Side-chain replacements in a nanobody directed at a PadR family regulator

The target was a PadR family transcriptional regulator from Actinomycetes, or possibly one domain of it: MRERTFLILLALTPQARDGSGITRAVRELSGGAVSLRAATLYGELDRLTGCELIEVDREEAWRGRMRRYYRLDYHGAIELDRQSALRRRAAAMGGGAGAAMGGGLGAGGGSLWRILLRGLSH

The starting binder was this nanobody, numbered sequentially along its chain: QVQLQESGGGLVQTGGSLRLSCKASGRTSDVGTIAWSRQAPGKQREFVASITVLIGVTYYSGSVKGRFTVSRDNAKETVYLQMNDLKPEDSAVYYCAAYRYGADVLRPDAAGYWGRGTQVTVSS

A model of the two together, with the target as the first chain:
């Protein structure tokens, strides 16, 4: 999964958002490193909707335009959790040789649950 | 092996509230989601609510949405179900279940582990 895709899913965890809201949340989550252009954003939103990782939450008429709000589908939430676990494992392995892999899993009392939850940046 | 222990069940009047707890222990590293299900006498076990372990995204059945809230305390390895505005139809044995990453939590047969259950009885 690409970093921008991961950040889009993560941006939808607290609430449904429209396209501009997603762009702002992704920028904030990445510390300014990821700015999504409209064409890239809506291409990803269409793909993620087709994959059933997100869904249209609602559509509103606003100042003569349709605003589409997206929310995380439960399949998307499960995939996001899996991707978060993979990224934490990879980061723990990157902190040292193979012996550090056990140490990274054991940090915070031995439960991967506790370790993975503390490592999420949002 | 994952062990799940429910608590907090009891007798409550219609309109009342209860909070259930599900304490998880053992090898919890593969647990992706904790879900609550319930089974009333003569009925099949039904999905109530779920929460993903890492991110904390919640899902609710239509029958409980707006009345029930699932939450987690990861330091205690505990998931809660706050049940408000209880109705006699909510009377059941409530179970927590552990699902591994990628499992379909809407299917009870996809759960890896079940708790023993806690009885909730809502009187009129």

All structures and binding effects described here were computed, not measured.

1. The CDR2 mutant Tyr59→Met ranked lower than the starting design, which remained the current lead. Tyr59 had packed against the target's Tyr74, whereas the mutant could not be placed reliably on the target. A flexible methionine may be an inadequate substitute for a flat ring beside another aromatic residue.

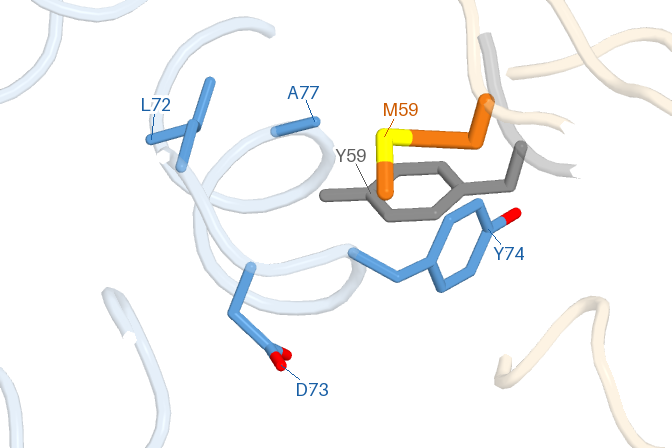
Tyr59→Met near target Leu72, Asp73, Tyr74 and Ala77, with the old side chain gray, the new one orange and target residues blue. Dashes in these pictures mark polar contacts in a single prediction; the text counts only contacts that most of the models share.

2. Val53→Pro, also in CDR2, gave a poorer predicted binder. The backbone of Val53 had hydrogen-bonded to the target's Asp81, and with proline no dependable binding mode emerged. Proline lacks an amide hydrogen and restricts the backbone, either of which could have disturbed this bond.

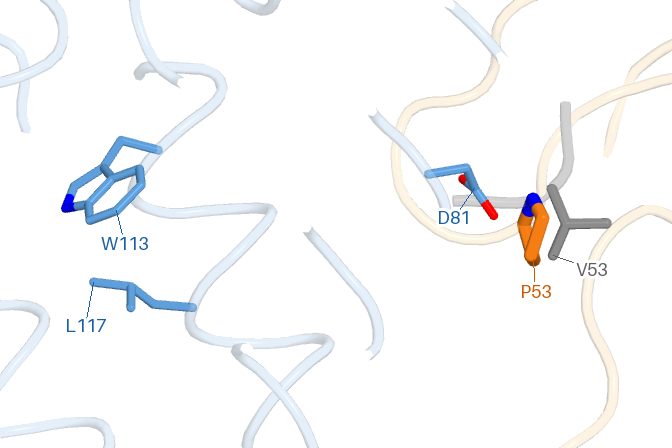
Val53→Pro with target Asp81, Trp113 and Leu117.

3. The predicted effect of Ser29→Ile/Tyr59→Ile was negative, and the binder's position became uncertain. Ser29, in CDR1, had made no persistent contact, so removal of the ring that met target Tyr74 was the likelier cause, although the replacements were not separated.

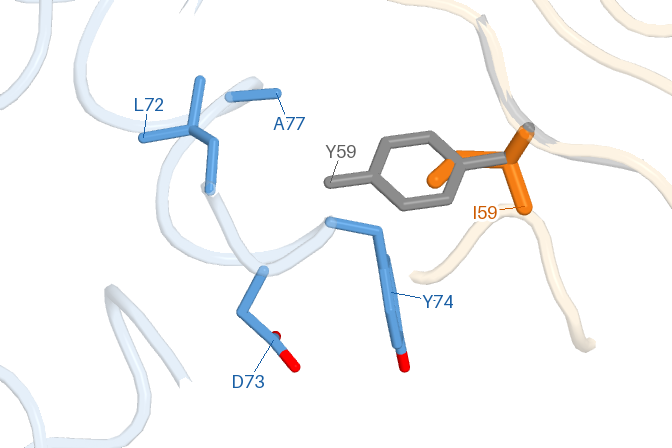
Tyr59→Ile, laid onto the earlier design's pose, with target Leu72, Asp73, Tyr74 and Ala77.

4. Ser29→Pro/Ile55→Val ranked lower, again without a well-defined complex. Ile55, in CDR2, had rested against target Thr13, Leu80, Asp81 and Leu120, with its backbone hydrogen-bonded to Asp81. The shorter valine may have underfilled this partly hydrophobic site, or proline may have distorted CDR1.

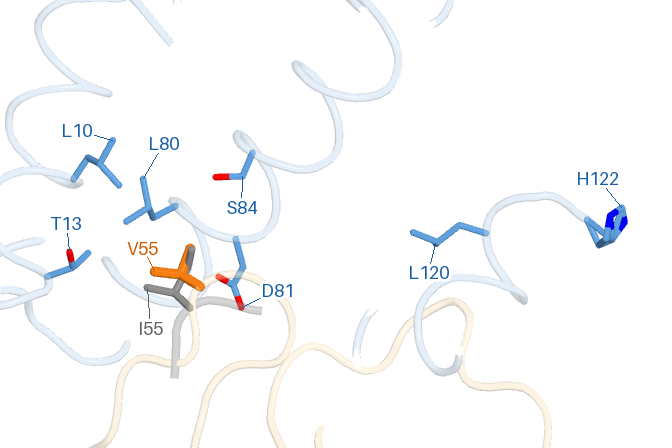
Ile55→Val with target Leu10, Thr13, Leu80, Asp81, Ser84, Leu120 and His122.

5. With Tyr59→Thr, the predicted effect was negative. The contact with target Tyr74 gave way to an unresolved binding mode. Small, polar threonine thus fared like hydrophobic methionine, suggesting that the missing ring mattered more than the polarity of its substitute.

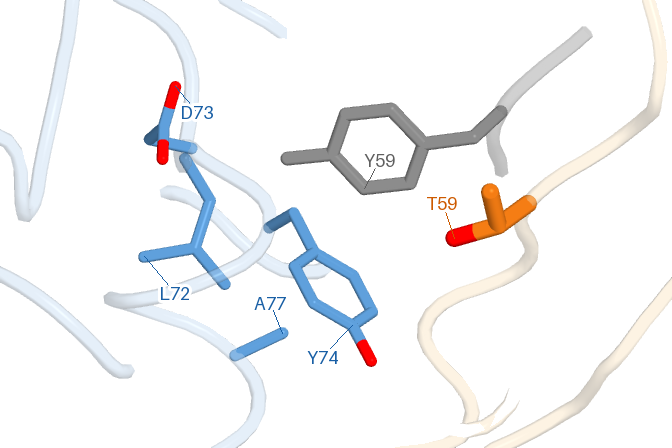
Tyr59→Thr with target Leu72, Asp73, Tyr74 and Ala77.

6. Ile55→Leu/Tyr59→Val was a poorer predicted binder and could not be positioned with confidence. Leucine kept the volume of Ile55 but altered its branching, while valine removed the ring beside target Tyr74. Since losing that ring had been enough on its own, the result said little about leucine.

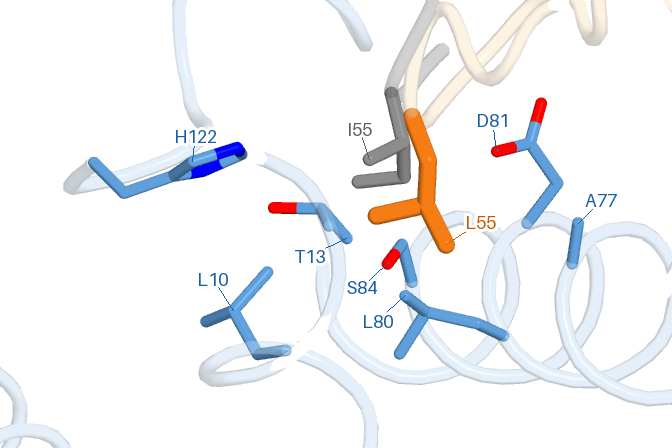
Ile55→Leu, laid onto the earlier design's pose, with target Leu10, Thr13, Ala77, Leu80, Asp81, Ser84 and His122.

7. Val57→Phe/Tyr101→His ranked higher and became the current lead. In CDR2, Phe57 kept valine's contacts with target Leu72 and Ala77 but exchanged Thr13 for Tyr74. In CDR3, Tyr101 had lain against target Asp81 and Arg82, whereas His101 packed on Asp81 and Ala85 and hydrogen-bonded to Asp81. As the binder shifted, its Ile55 reached Ala77 and its Gly102 backbone bonded to Asp81. Binder Thr52 and Val53 lost their bonds to Asp81, and Thr52 its packing on Ala77. Both the added aromatic surface and the new partners for the carboxylate could have contributed.

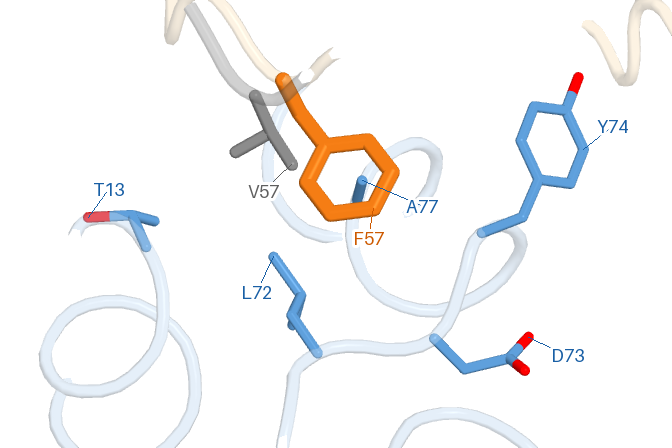
Val57→Phe with target Thr13, Leu72, Asp73, Tyr74 and Ala77.

8. Relative to this new lead, Thr52→Asn/Leu106→Ser had a negative predicted effect. Thr52 had by now only grazed target Ala77 and Ile78, and asparagine merely brushed Asp81. In CDR3, serine retained little of the packing of Leu106 on target Tyr74, and binder Leu54 left target Ala85 as the pose moved. Reduced hydrophobic cover of Tyr74 was a plausible cause, though not an isolated one.

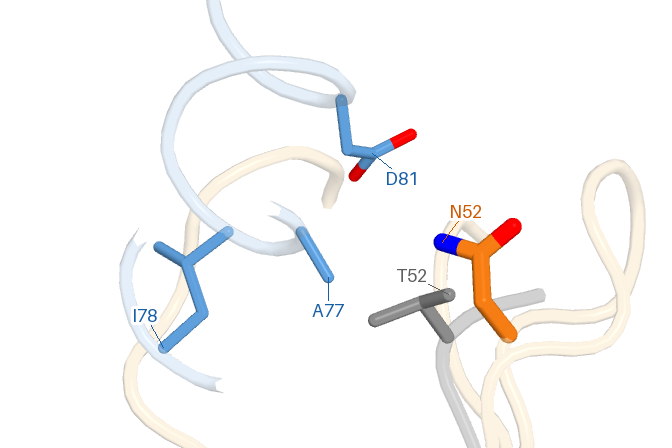
Thr52→Asn with target Ala77, Ile78 and Asp81.

9. Thr52→His ranked far lower, and no credible complex was obtained. Threonine's contact with target Ala77 and Ile78 had been marginal, so its loss hardly accounted for the result. More probably, this CDR2 position had little room for a larger residue, which would also fit the asparagine mutant.

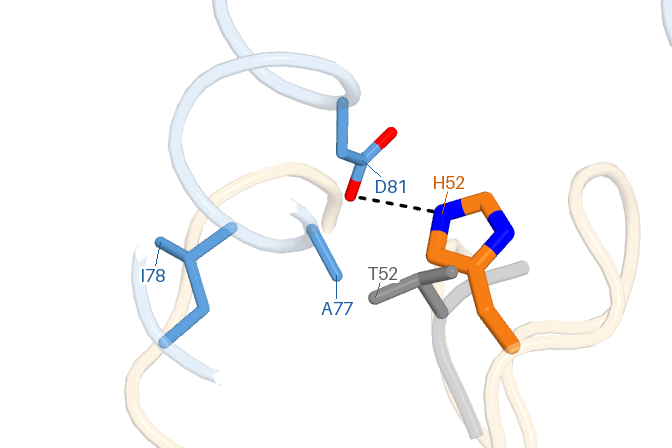
Thr52→His with target Ala77, Ile78 and Asp81.

10. Thr33→Ser/Arg100→Pro was a better predicted binder, and both replacements were carried forward. Residue 33, in CDR1, only skimmed target Ile78 before and after, and neither arginine nor proline at CDR3 position 100 engaged the target steadily. The pose shifted, but the contacts did not explain the gain. Proline may have stiffened the loop carrying His101 and Gly102.

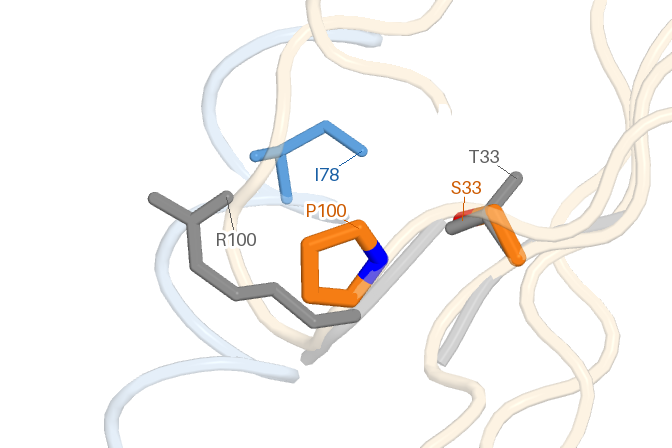
Thr33→Ser/Arg100→Pro with target Ile78, the old binder laid onto the new pose.

11. For Val105→Ala in CDR3 the predicted effect was positive, and this mutant took over as the current lead. Valine had both packed on target Tyr74 and hydrogen-bonded to it through the backbone; alanine kept only the bond. The binder moved, perhaps because the smaller side chain let the loop settle more comfortably around the tyrosine.

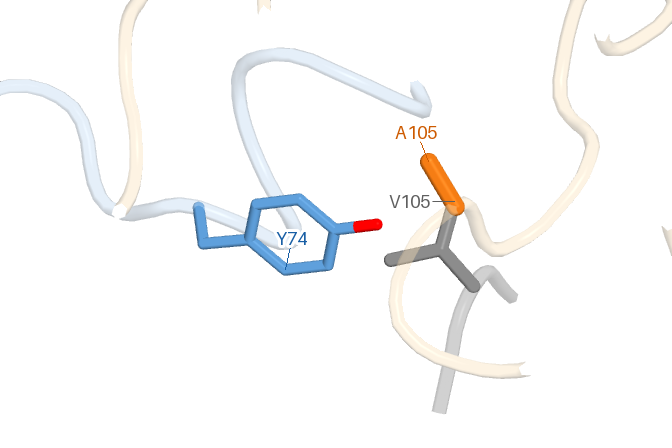
Val105→Ala with target Tyr74.

12. Leu54→Ile/Phe57→Ile ranked lower. In the current lead, Leu54 of CDR2 lay on a hydrophobic patch formed by target Leu112, Trp113 and Leu116, whereas Ile54 made only glancing contact with Asp81, Arg88 and Ile115. Phe57 had spanned target Leu72, Asp73, Tyr74 and Ala77, of which Ile57 kept just Ala77. Binder Asp104 also lost its hydrogen bond to Tyr74 in the altered pose. Hydrophobicity without the matching shape was apparently insufficient at one or both positions.

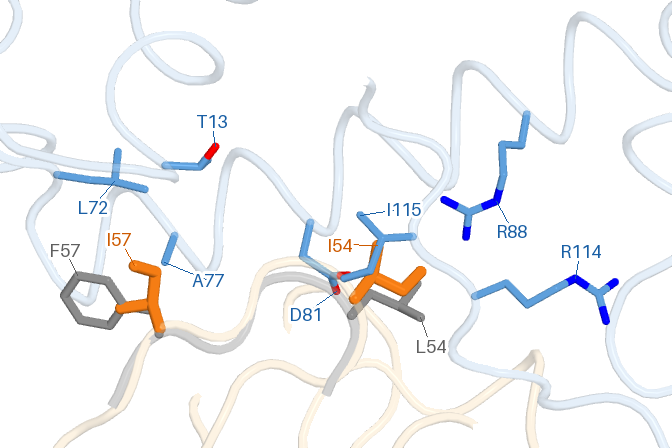
Leu54→Ile/Phe57→Ile with target Thr13, Leu72, Ala77, Asp81, Arg88, Arg114 and Ile115.

13. Thr28→Val/Gly102→Asn was a much poorer predicted binder. Residue 28, in CDR1, had no lasting target contact in either form. The Gly102 backbone had hydrogen-bonded to target Asp81 and Arg82, but asparagine only leaned against Arg82. With the accompanying shift, binder Phe57 left target Asp73 and binder Leu54 gained target Ser84. The lost bonds were the probable cause, since glycine allows close approaches and backbone angles that a side chain can hinder.

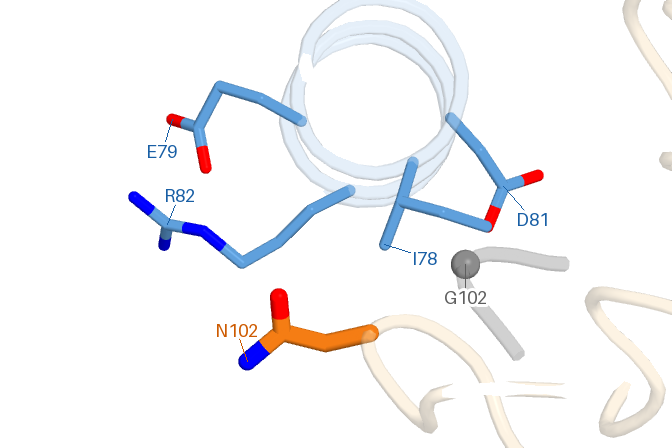
Gly102→Asn with target Ile78, Glu79, Asp81 and Arg82.

14. The predicted effect of Ser33→Trp/Tyr59→Ile was negative. Where serine had scarcely reached target Ile78, tryptophan packed on Tyr74, Ala77 and Ile78, and Ile59 still met Tyr74. The repositioned binder also gained a backbone bond from Ser29 to target Arg88, and contacts from Leu54 to target Ser84 and Ala85. These additions did not explain the decline; the bulky indole may have displaced the binder, or the ring at position 59 may again have been missed.

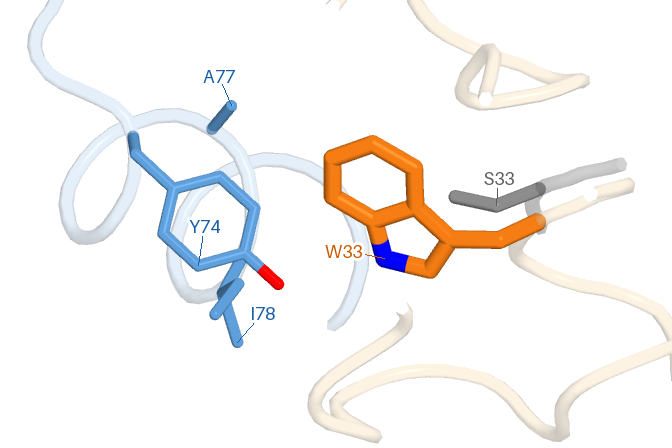
Ser33→Trp with target Tyr74, Ala77 and Ile78.

15. Ser33→Arg/Ser50→Val ranked much lower. Arginine packed on target Ile78, and valine, in CDR2, on target Tyr74, where the serines had made only faint contact. However, the binder shifted: its Asp104 and Ala105 lost their hydrogen bonds to Tyr74 and its Phe57 left Asp73, although Leu54 gained target Ser84. Extra bulk at either position may have pushed CDR3 away from the tyrosine.

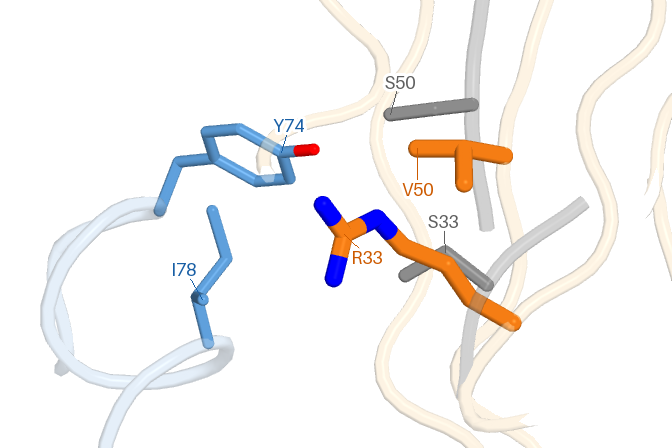
Ser33→Arg/Ser50→Val with target Tyr74 and Ile78.

16. Phe57→Ser gave a poorer predicted binder. In place of a ring covering target Leu72, Asp73, Tyr74 and Ala77, serine offered only light contact with Leu72 and Ala77. Binder Thr52 regained Ala77 as the pose adjusted, but this evidently did not compensate. As a single replacement, the mutant supported the value of a large nonpolar side chain here.

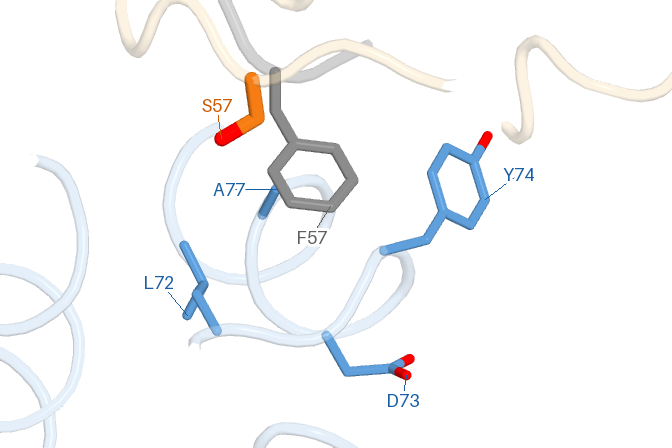
Phe57→Ser with target Leu72, Asp73, Tyr74 and Ala77.

The best design overall was mutant 11, carrying Thr33→Ser/Val57→Phe/Arg100→Pro/Tyr101→His/Val105→Ala. It was a far better predicted binder than the starting design, although its modelled interface was only moderately certain.

Its sequence was: QVQLQESGGGLVQTGGSLRLSCKASGRTSDVGSIAWSRQAPGKQREFVASITVLIGFTYYSGSVKGRFTVSRDNAKETVYLQMNDLKPEDSAVYYCAAYPHGADALRPDAAGYWGRGTQVTVSS

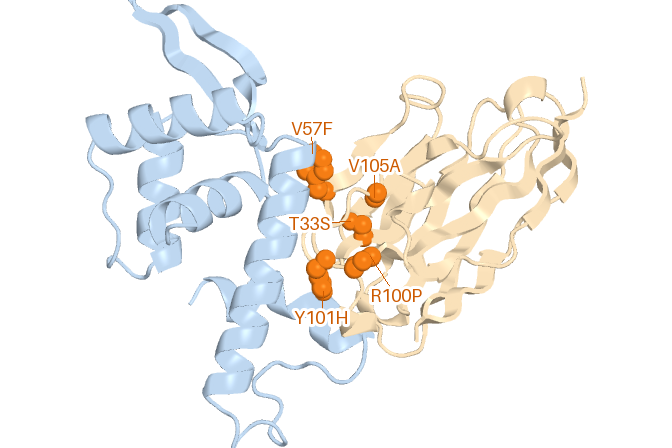
The whole final complex, with the target pale blue, the binder pale orange and the side chains that differ from the start as orange spheres.

The predictions favored a binder that engaged three parts of this target. Around target Tyr74, they favored aromatic rings at binder positions 57 and 59, leucine at 106, and hydrogen bonds from Asp104 and the backbone of 105 and 106, with alanine preferred to valine at 105. At target Asp81 and Arg82, they favored hydrogen bonding from His101 and the backbone of Gly102. Further hydrophobic packing came from binder Ile55 on target Thr13 and Leu80, and from binder Leu54 on target Leu112, Trp113 and Leu116, with the framework's Asn74 also resting on Trp113.

The predictions argued most directly against removing the ring at binder position 57 or 59, or introducing histidine at 52 or proline at 53. Evidence from paired replacements also discouraged enlarging positions 33, 50 and 102, where new packing came with poorer predicted binding.